# Designing a nanobody against a Falkowbacteria response regulatory domain

A glutamate on a helical surface, able to accept hydrogen bonds at its tip and support neighbours along its stem, marks this site on a response regulatory domain-containing protein from Candidatus Falkowbacteria. All structures and binding effects here come from computation, not measurement.

Target sequence: MGTQTKATILIVDDEQVIRDLLRRCLEGNDYEVLLAQNGSEGVRIFLENQGKINLIILDMLMPGGMGGEQVLGQIREVDAQVKVLICSGFFSPDHMEILRQLGIAGIIKKPCLPREFMQEVEKALQP

Starting nanobody: QVQLQESGGGLVQAGGSLRLSCAASGRTFSIFVMGWFRQAPGKEREFVAAVLRFSGLAYYADSVKGRFTISRDNAKNTVFLQMNSLKPEDTAVYYCAGARSSRELGSGESYLYWGKGTQVTVSS

The predicted pose of the binder on its target:
Amino acid sequence: MGTQTKATILIVDDEQVIRDLLRRCLEGNDYEVLLAQNGSEGVRIFLENQGKINLIILDMLMPGGMGGEQVLGQIREVDAQVKVLICSGFFSPDHMEILRQLGIAGIIKKPCLPREFMQEVEKALQP
Amino acid sequence: QVQLQESGGGLVQAGGSLRLSCAASGRTFSIFVMGWFRQAPGKEREFVAAVLRFSGLAYYADSVKGRFTISRDNAKNTVFLQMNSLKPEDTAVYYCAGARSSRELGSGESYLYWGKGTQVTVSS
């Protein structure tokens, strides 16, 4: 028997087309989705929903504001456990070391097919 | 793997101001908390202030609240301590320290990296 929703997932990405695509994929697979269009909104929504969010899908490059490294860092200052998947088309060695030390559940390289995206989400949510 | 170097200490009259700096070098990516401790002659080292790398939240010992301000420039790997309204009781060697975790910010045991210290002397 399936459940009503499998988990609650926060998407932090500044591109509406990407947010809508990922939301459709997740909702189509019985996940509850919260959306943030920038890093500051992502941190705010997370803090307002502590304990309710099971996974964060976080874009690293969000120009004009708080980037993904800053979002992850601020989240880890209050929650060491919530699972985070990082989305990016580019990774530097310095960024990778910081992400590893802050703790991530995995990486999704852009561009990414919906099937590959859902596989990483389901892997990250496994106990 | 991280070296911390303090600067900006010196002699100042009571009521005056002084700004300490601490430059970090090496594998600074592992430092998520930067702080200041101080040790007066014959006393134990005590917590002064700390700042978190990502949120920028700052924490202060009660004895310095309202007088001292800690800040951090992550691009330059530098932390600052602005000390205003200085009192003779603030006379001490001030140490910069770094930690990987925000747990127990006031305990020196939580800090892995330490500078050599800079003397601050406040005359009456």

Numbering is sequential along each chain, with no antibody scheme. The glutamate is the target's Glu77, and the site also includes its Gln70, Gly73, Gln74, Ile98 and Leu102. All replacements are in the nanobody, and each design is compared with the parent, the best design so far.

## 1. Positions 30, 54 and 55

The replacements are serine 30 to arginine, phenylalanine 54 to leucine and serine 55 to threonine. In CDR1, Ser30 grazes the target's Gln101. In CDR2, Phe54 lies against the target's Gln70, Gly73, Gln74, Glu77 and Leu102, while Ser55 rests on Gln74 and hydrogen-bonds to Glu77.

Predicted binding is weaker, and the complex cannot be modelled reliably. Leucine may cover the helix less well than a flat ring, though any of the replacements could be responsible.

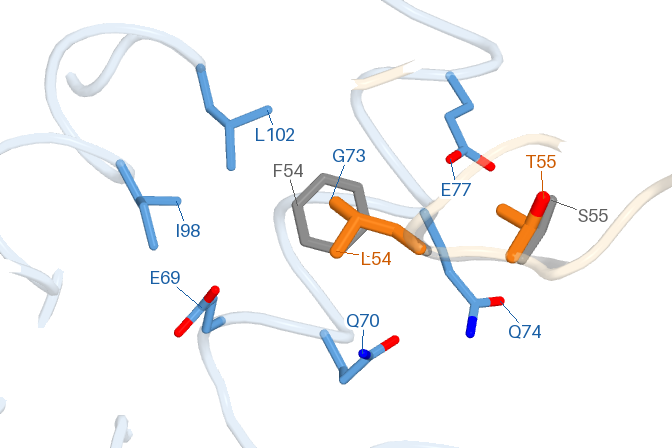
Phenylalanine 54 to leucine and serine 55 to threonine, overlaid on the parent's pose near target Gln74 and Glu77, with old side chains gray, new ones orange and target residues blue. Here and below, any dashes link polar atoms that lie close in one sampled model; the text follows the consensus of the predictions, so the two can differ.

## 2. Positions 29, 55 and 57

This design takes phenylalanine 29 to serine, serine 55 to valine and leucine 57 to proline. Phe29 leans on the target's Ile98, Ser55 bonds to its Glu77, and Leu57 has no lasting contact.

The result is a predicted loss, with no dependable pose. Valine lacks a hydroxyl for the glutamate, and proline may distort CDR2.

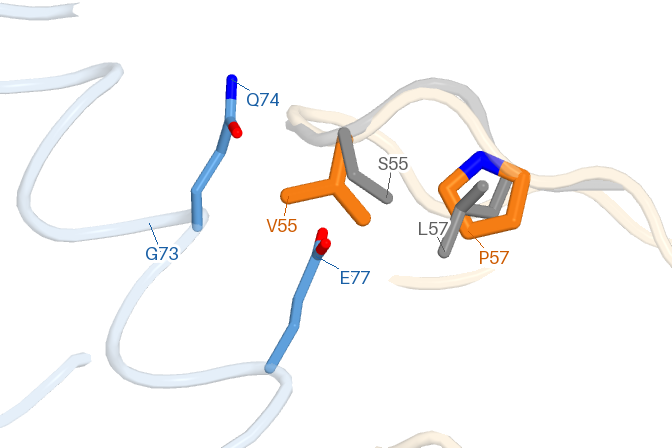
Serine 55 to valine and leucine 57 to proline, overlaid on the parent's pose beside target Gly73, Gln74 and Glu77.

## 3. Positions 32, 52 and 54

Here the replacements are phenylalanine 32 to methionine, leucine 52 to methionine and phenylalanine 54 to alanine. Phe32 touches the target's Leu102, Leu52 meets its Glu77, and Phe54 spans both.

Predicted affinity is lower, and the binder's placement is uncertain. Alanine leaves little of the broadest contact, a plausible cause that cannot be separated from the methionines.

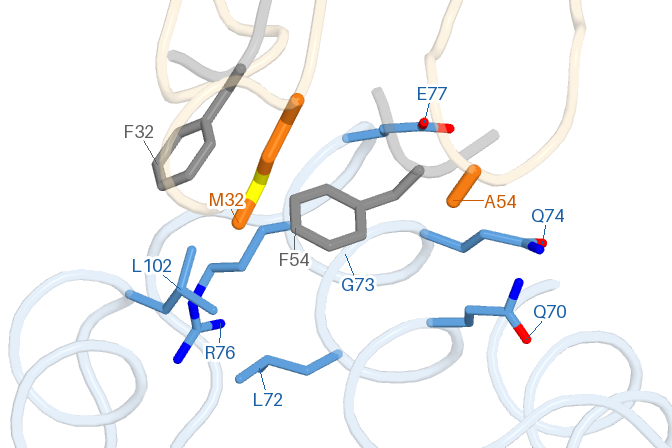
Phenylalanine 54 to alanine and phenylalanine 32 to methionine near target Gly73, Glu77 and Leu102.

## 4. Positions 29, 32 and 54

The design combines phenylalanine 29 to proline, phenylalanine 32 to leucine and phenylalanine 54 to tyrosine. The old rings contact the target's Ile98, Leu102 and the stretch from Gln70 to Glu77, respectively.

Predicted binding is greatly improved, and this becomes the parent. Pro29 meets the target's Gln101, and Leu32 lies against its Arg76 and Glu77. Tyr54 keeps most of the ring's contacts and adds a hydrogen bond to the target's Glu69 and a backbone bond to Gln70. A ring with a polar tip seems well suited here, but the credit belongs to the combination.

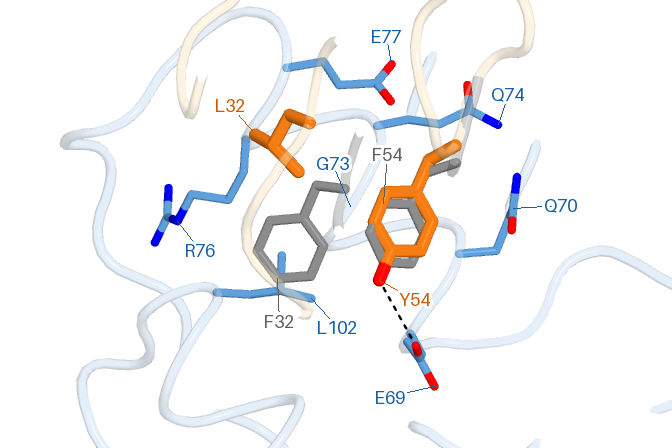
Phenylalanine 54 to tyrosine and phenylalanine 32 to leucine among target Glu69, Gln70, Arg76 and Glu77.

## 5. Positions 29, 32 and 112

Two reversions, proline 29 to phenylalanine and leucine 32 to phenylalanine, accompany leucine 112 to aspartate. Pro29 touches the target's Gln101 and Leu32 its Arg76 and Glu77. Leu112, in CDR3, makes no steady contact.

A large predicted loss follows, without a trustworthy pose, even though Tyr54 remains. The smaller CDR1 residues may matter, or the new charge may unsettle CDR3.

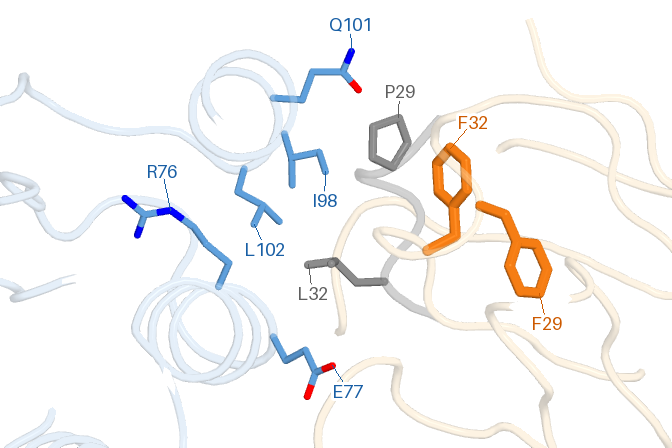
Leucine 32 to phenylalanine and proline 29 to phenylalanine, overlaid on the parent's pose near target Arg76, Glu77 and Gln101.

## 6. Positions 52 and 55

The replacements are leucine 52 to histidine and serine 55 to arginine. Both old residues contact the target's Glu77, leucine through packing and serine through hydrogen bonds.

Predicted binding is much weaker, and no reliable complex emerges. Arginine complements a glutamate in charge but may be too long for a spot where serine bonds at close range.

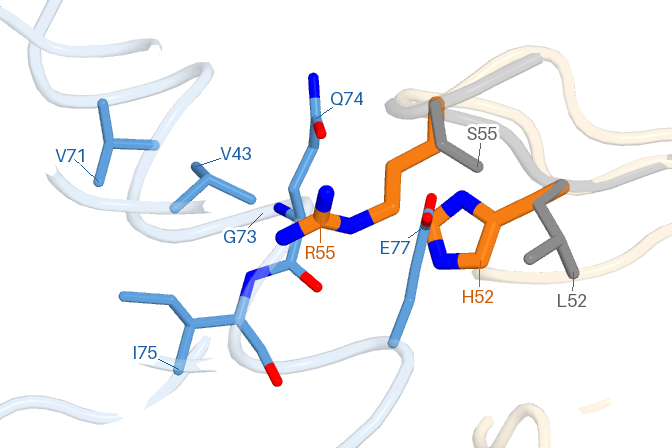
Serine 55 to arginine and leucine 52 to histidine, overlaid on the parent's pose near target Gln74 and Glu77.

## 7. Positions 29, 30 and 55

This design takes proline 29 to valine, serine 30 to phenylalanine and serine 55 to proline. Pro29 and, faintly, Ser30 touch the target's Gln101, while Ser55 engages its Gln74 and Glu77.

Predicted affinity is far lower, with the pose unresolved. Proline has neither a hydroxyl nor a backbone NH to offer Glu77, and a ring at position 30 may add crowding.

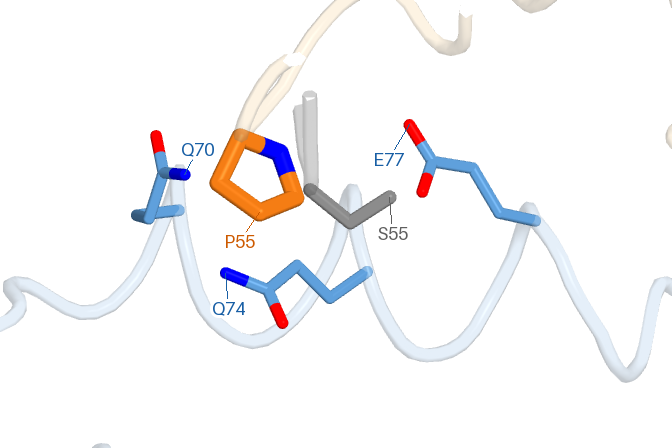
Serine 55 to proline, overlaid on the parent's pose beside target Gln70, Gln74 and Glu77.

## 8. Positions 32, 52 and 102

The replacements are leucine 32 to isoleucine, leucine 52 to glycine and serine 102 to alanine. Both leucines rest on the target's Glu77, and the binder's Ser102, in CDR3, hydrogen-bonds to that residue's backbone.

Predicted binding is reduced. Ile32 keeps contact with the target's Arg76 and Glu77 and also reaches its Leu102, but Gly52 and Ala102 only brush Glu77. The lost packing and hydrogen bond are the likely cost.

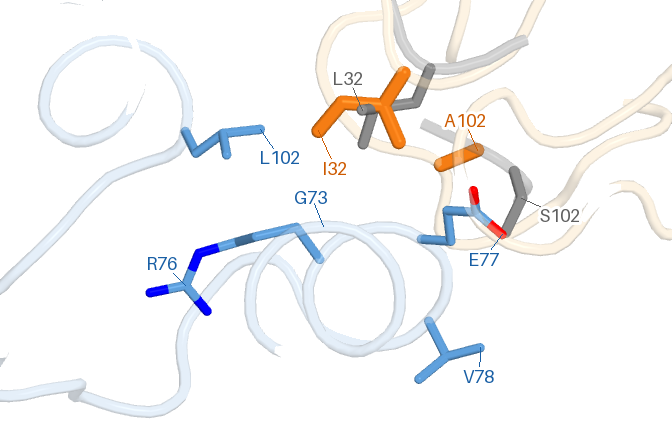
Leucine 32 to isoleucine and serine 102 to alanine near target Arg76, Glu77 and Leu102.

## 9. Positions 30 and 54

Serine 30 to threonine is paired with tyrosine 54 to arginine. Ser30 skims the target's Gln101, while Tyr54 covers the helix around Gly73 and bonds to Glu69.

The predicted loss is large and leaves no credible pose. Despite the nearby glutamates, a flexible charged chain probably substitutes poorly for a ring, although Thr30 may contribute.

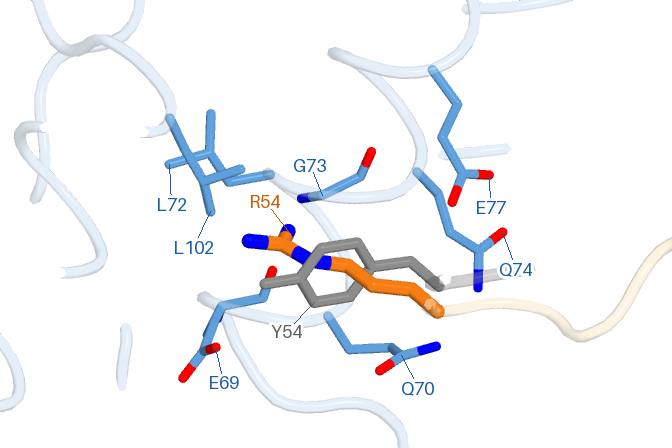
Tyrosine 54 to arginine, overlaid on the parent's pose among target Glu69, Gly73, Glu77 and Leu102.

## 10. Positions 30 and 31

CDR1 receives serine 30 to glycine and isoleucine 31 to valine. Ser30 has only a slight contact with the target's Gln101, and Ile31 has none that persists.

This is a predicted gain and gives a new parent. Gly30 lightly touches the target's Gln101 and Leu102, while Val31 stays off the interface. These contacts explain little, though glycine may let the loop settle more easily.

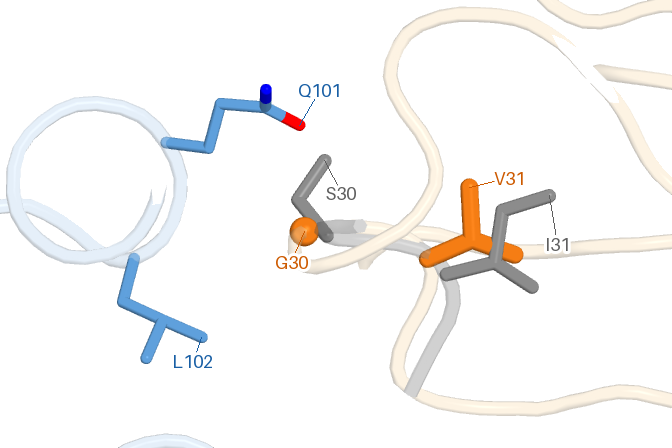
Serine 30 to glycine and isoleucine 31 to valine beside target Gln101 and Leu102.

## 11. Positions 52 and 54

The replacements are leucine 52 to histidine and tyrosine 54 to threonine. Leu52 flanks the target's Glu77, and Tyr54 stretches from its Glu69 to its Leu102.

Predicted binding is sharply reduced, and the model finds no convincing arrangement. Threonine keeps a hydroxyl but probably lacks the ring's reach and surface. The effect of His52 is not isolated.

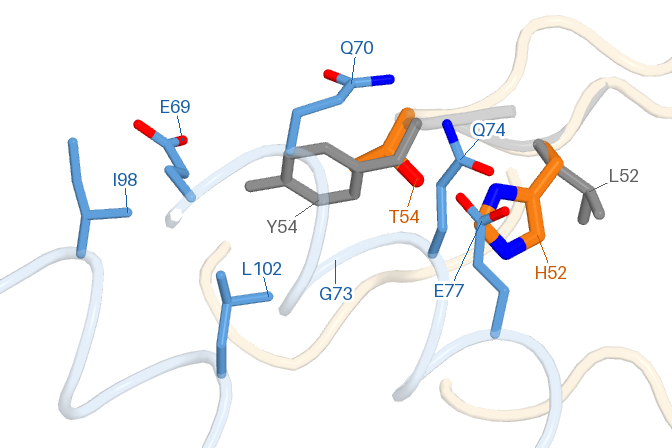
Tyrosine 54 to threonine and leucine 52 to histidine, overlaid on the parent's pose near target Glu69, Gly73 and Glu77.

## 12. Positions 28, 32 and 55

This design combines threonine 28 to valine, leucine 32 to isoleucine and serine 55 to asparagine. Thr28 grazes the target's Gln101, Leu32 contacts its Arg76 and Glu77, and Ser55 bonds to Glu77.

Predicted affinity is much lower, with no settled pose. Ile32 kept its contacts in design 8, so suspicion falls more on Val28 or Asn55. Asparagine can donate hydrogen bonds, but perhaps not with serine's geometry.

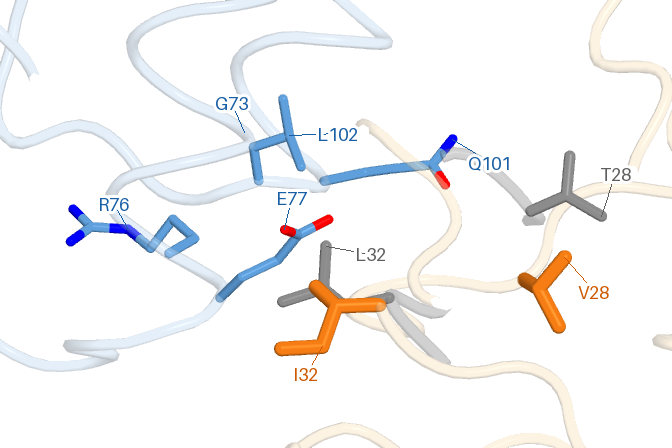
Leucine 32 to isoleucine and threonine 28 to valine, overlaid on the parent's pose near target Arg76, Glu77 and Gln101.

## 13. Positions 28, 103 and 112

The replacements are threonine 28 to asparagine, arginine 103 to serine and leucine 112 to alanine. Thr28 just reaches the target's Gln101, and neither CDR3 residue holds a contact.

Predicted binding is stronger, and the design becomes the parent. Asn28 touches Gln101 just as lightly, and Ser103 and Ala112 stay clear. The binder's Arg27 even loses its salt bridge to the target's Glu97 and its packing against Gln101, so the contacts do not account for the gain.

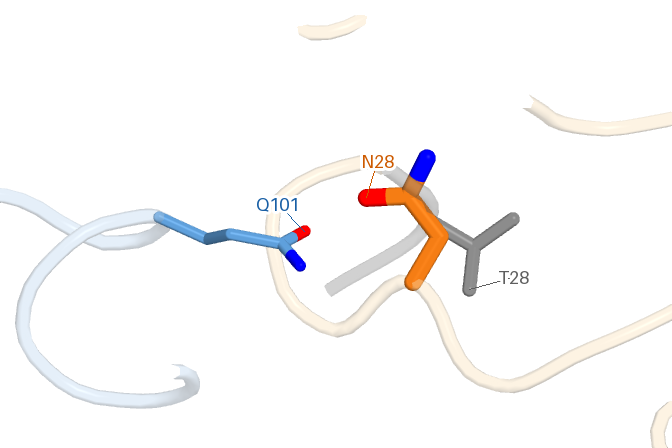
Threonine 28 to asparagine beside target Gln101.

## 14. Positions 27, 57 and 110

This design takes arginine 27 to isoleucine, leucine 57 to isoleucine and serine 110 to glycine. Only Arg27 reaches the target, brushing Glu69, Ile98 and Gln101.

Predicted binding is essentially unchanged, so the parent stays. None of the new residues holds a contact. Around the target's Gln101, the binder gains packing from Asn28 and a hydrogen bond from Arg100 but loses a backbone bond from Gly30, changes that may cancel.

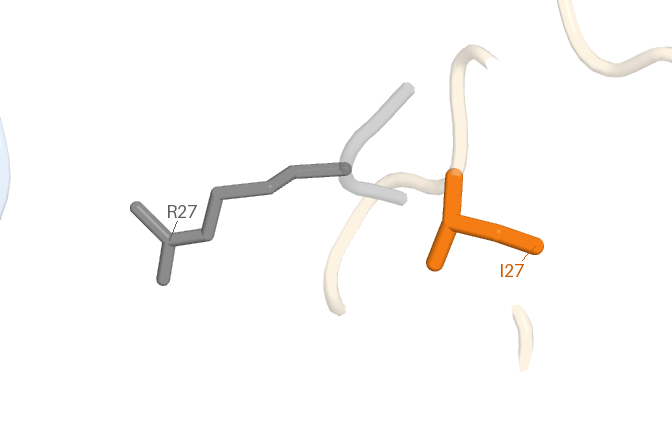
Arginine 27 to isoleucine, with the parent overlaid on the new pose and no target residue close enough to draw.

## 15. Positions 27, 53 and 55

The replacements are arginine 27 to threonine, arginine 53 to methionine and serine 55 to proline. Arg27 touches the target only lightly. Arg53 bonds to the target's Glu77 through its backbone, and Ser55 through both backbone and side chain.

A large predicted loss results, with no dependable placement. As in design 7, Pro55 removes hydrogen-bond donors facing Glu77, making it the likeliest cause.

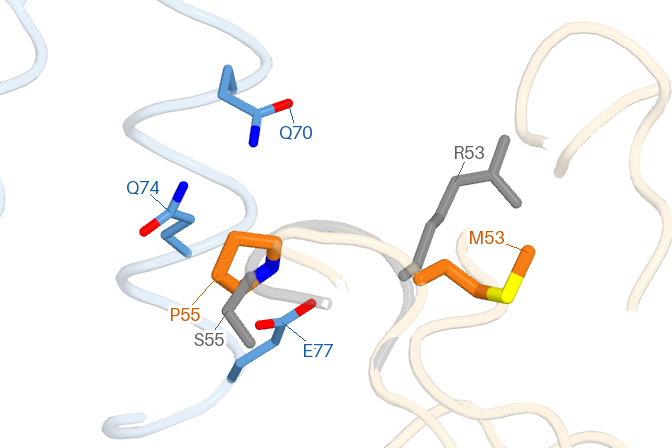
Serine 55 to proline and arginine 53 to methionine, overlaid on the parent's pose near target Gln70, Gln74 and Glu77.

## 16. Positions 57 and 106

Leucine 57 to isoleucine in CDR2 is paired with glycine 106 to lysine in CDR3. Neither old residue has a steady contact with the target.

Predicted affinity is about the same, and the parent is kept. Both new residues also stay off the interface, which probably explains the tolerance.

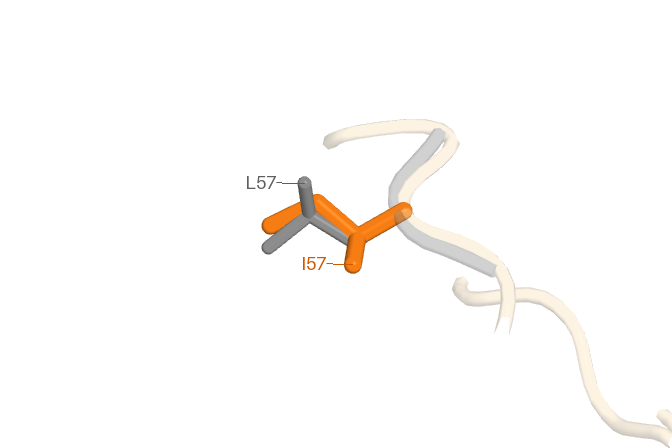
Leucine 57 to isoleucine, with no target residue close enough to draw.

## 17. Positions 29, 52 and 53

The design combines proline 29 to phenylalanine, leucine 52 to histidine and arginine 53 to lysine. Pro29 rests on the target's Ile98 and Gln101, while Leu52 and the Arg53 backbone engage its Glu77.

Predicted binding is weaker. Yet the new residues preserve these contacts, Phe29 adds a backbone bond to Gln101, and the binder's Arg27 regains its salt bridge to the target's Glu97. The contacts leave the loss unexplained, though proline's rigidity may be missed.

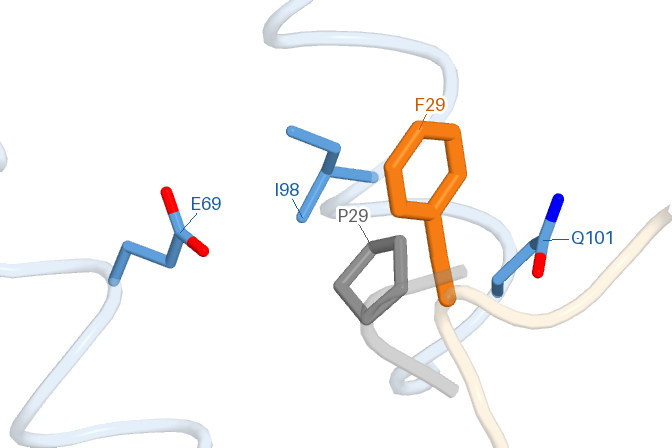
Proline 29 to phenylalanine near target Glu69, Ile98 and Gln101.

## 18. Positions 53 and 100

The replacements are arginine 53 to serine and arginine 100 to serine. The Arg53 backbone bonds to the target's Glu77, and Arg100 skims its Gln101.

Predicted affinity is lower. Ser53 keeps the backbone bond, but Ser100 has no lasting contact and the binder's Tyr54 no longer packs against the target's Glu69. The arginines may help position the loops or supply positive charge near the glutamates.

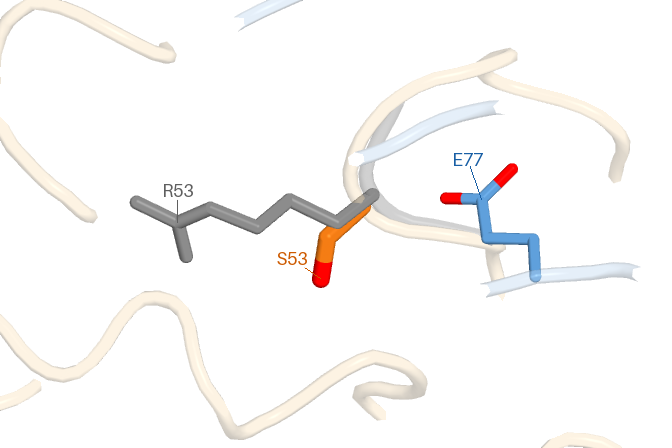
Arginine 53 to serine beside target Glu77.

## The resulting nanobody

Design 13 is the best overall, carrying the replacements from designs 4, 10 and 13. Its predicted binding is far stronger than that of the starting nanobody, and its modelled interface is moderately confident.

Final sequence: QVQLQESGGGLVQAGGSLRLSCAASGRNPGVLVMGWFRQAPGKEREFVAAVLRYSGLAYYADSVKGRFTISRDNAKNTVFLQMNSLKPEDTAVYYCAGARSSSELGSGESYAYWGKGTQVTVSS

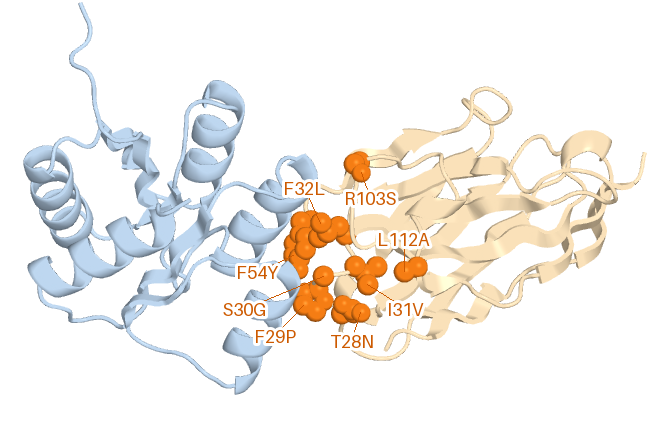
The final complex, with the target pale blue, the binder pale orange and side chains that differ from the start as orange spheres.

## What the target wants

The predictions favor a binder that surrounds the target's Glu77. The binder's Leu32 and Leu52 supply aliphatic packing, the backbone of residues 53 to 55 supplies hydrogen bonds, and the small hydroxyl side chains of Ser55 and Ser102 bond to the glutamate's side chain or backbone. At binder position 54 they favor tyrosine, whose ring covers the helix at the target's Gly73 while its hydroxyl can reach Glu69. Facing the target's Ile98 and Gln101, they favor the compact Pro29 and Gly30.

Since replacements came in groups, individual preferences remain inferences. The predictions argue against a nonaromatic residue at binder position 54, any tested substitute for Ser55 or Leu52, a return to phenylalanine at 29 or 32, and removing Arg53 and Arg100 together. Positions 27, 57, 106 and 110 appear more forgiving.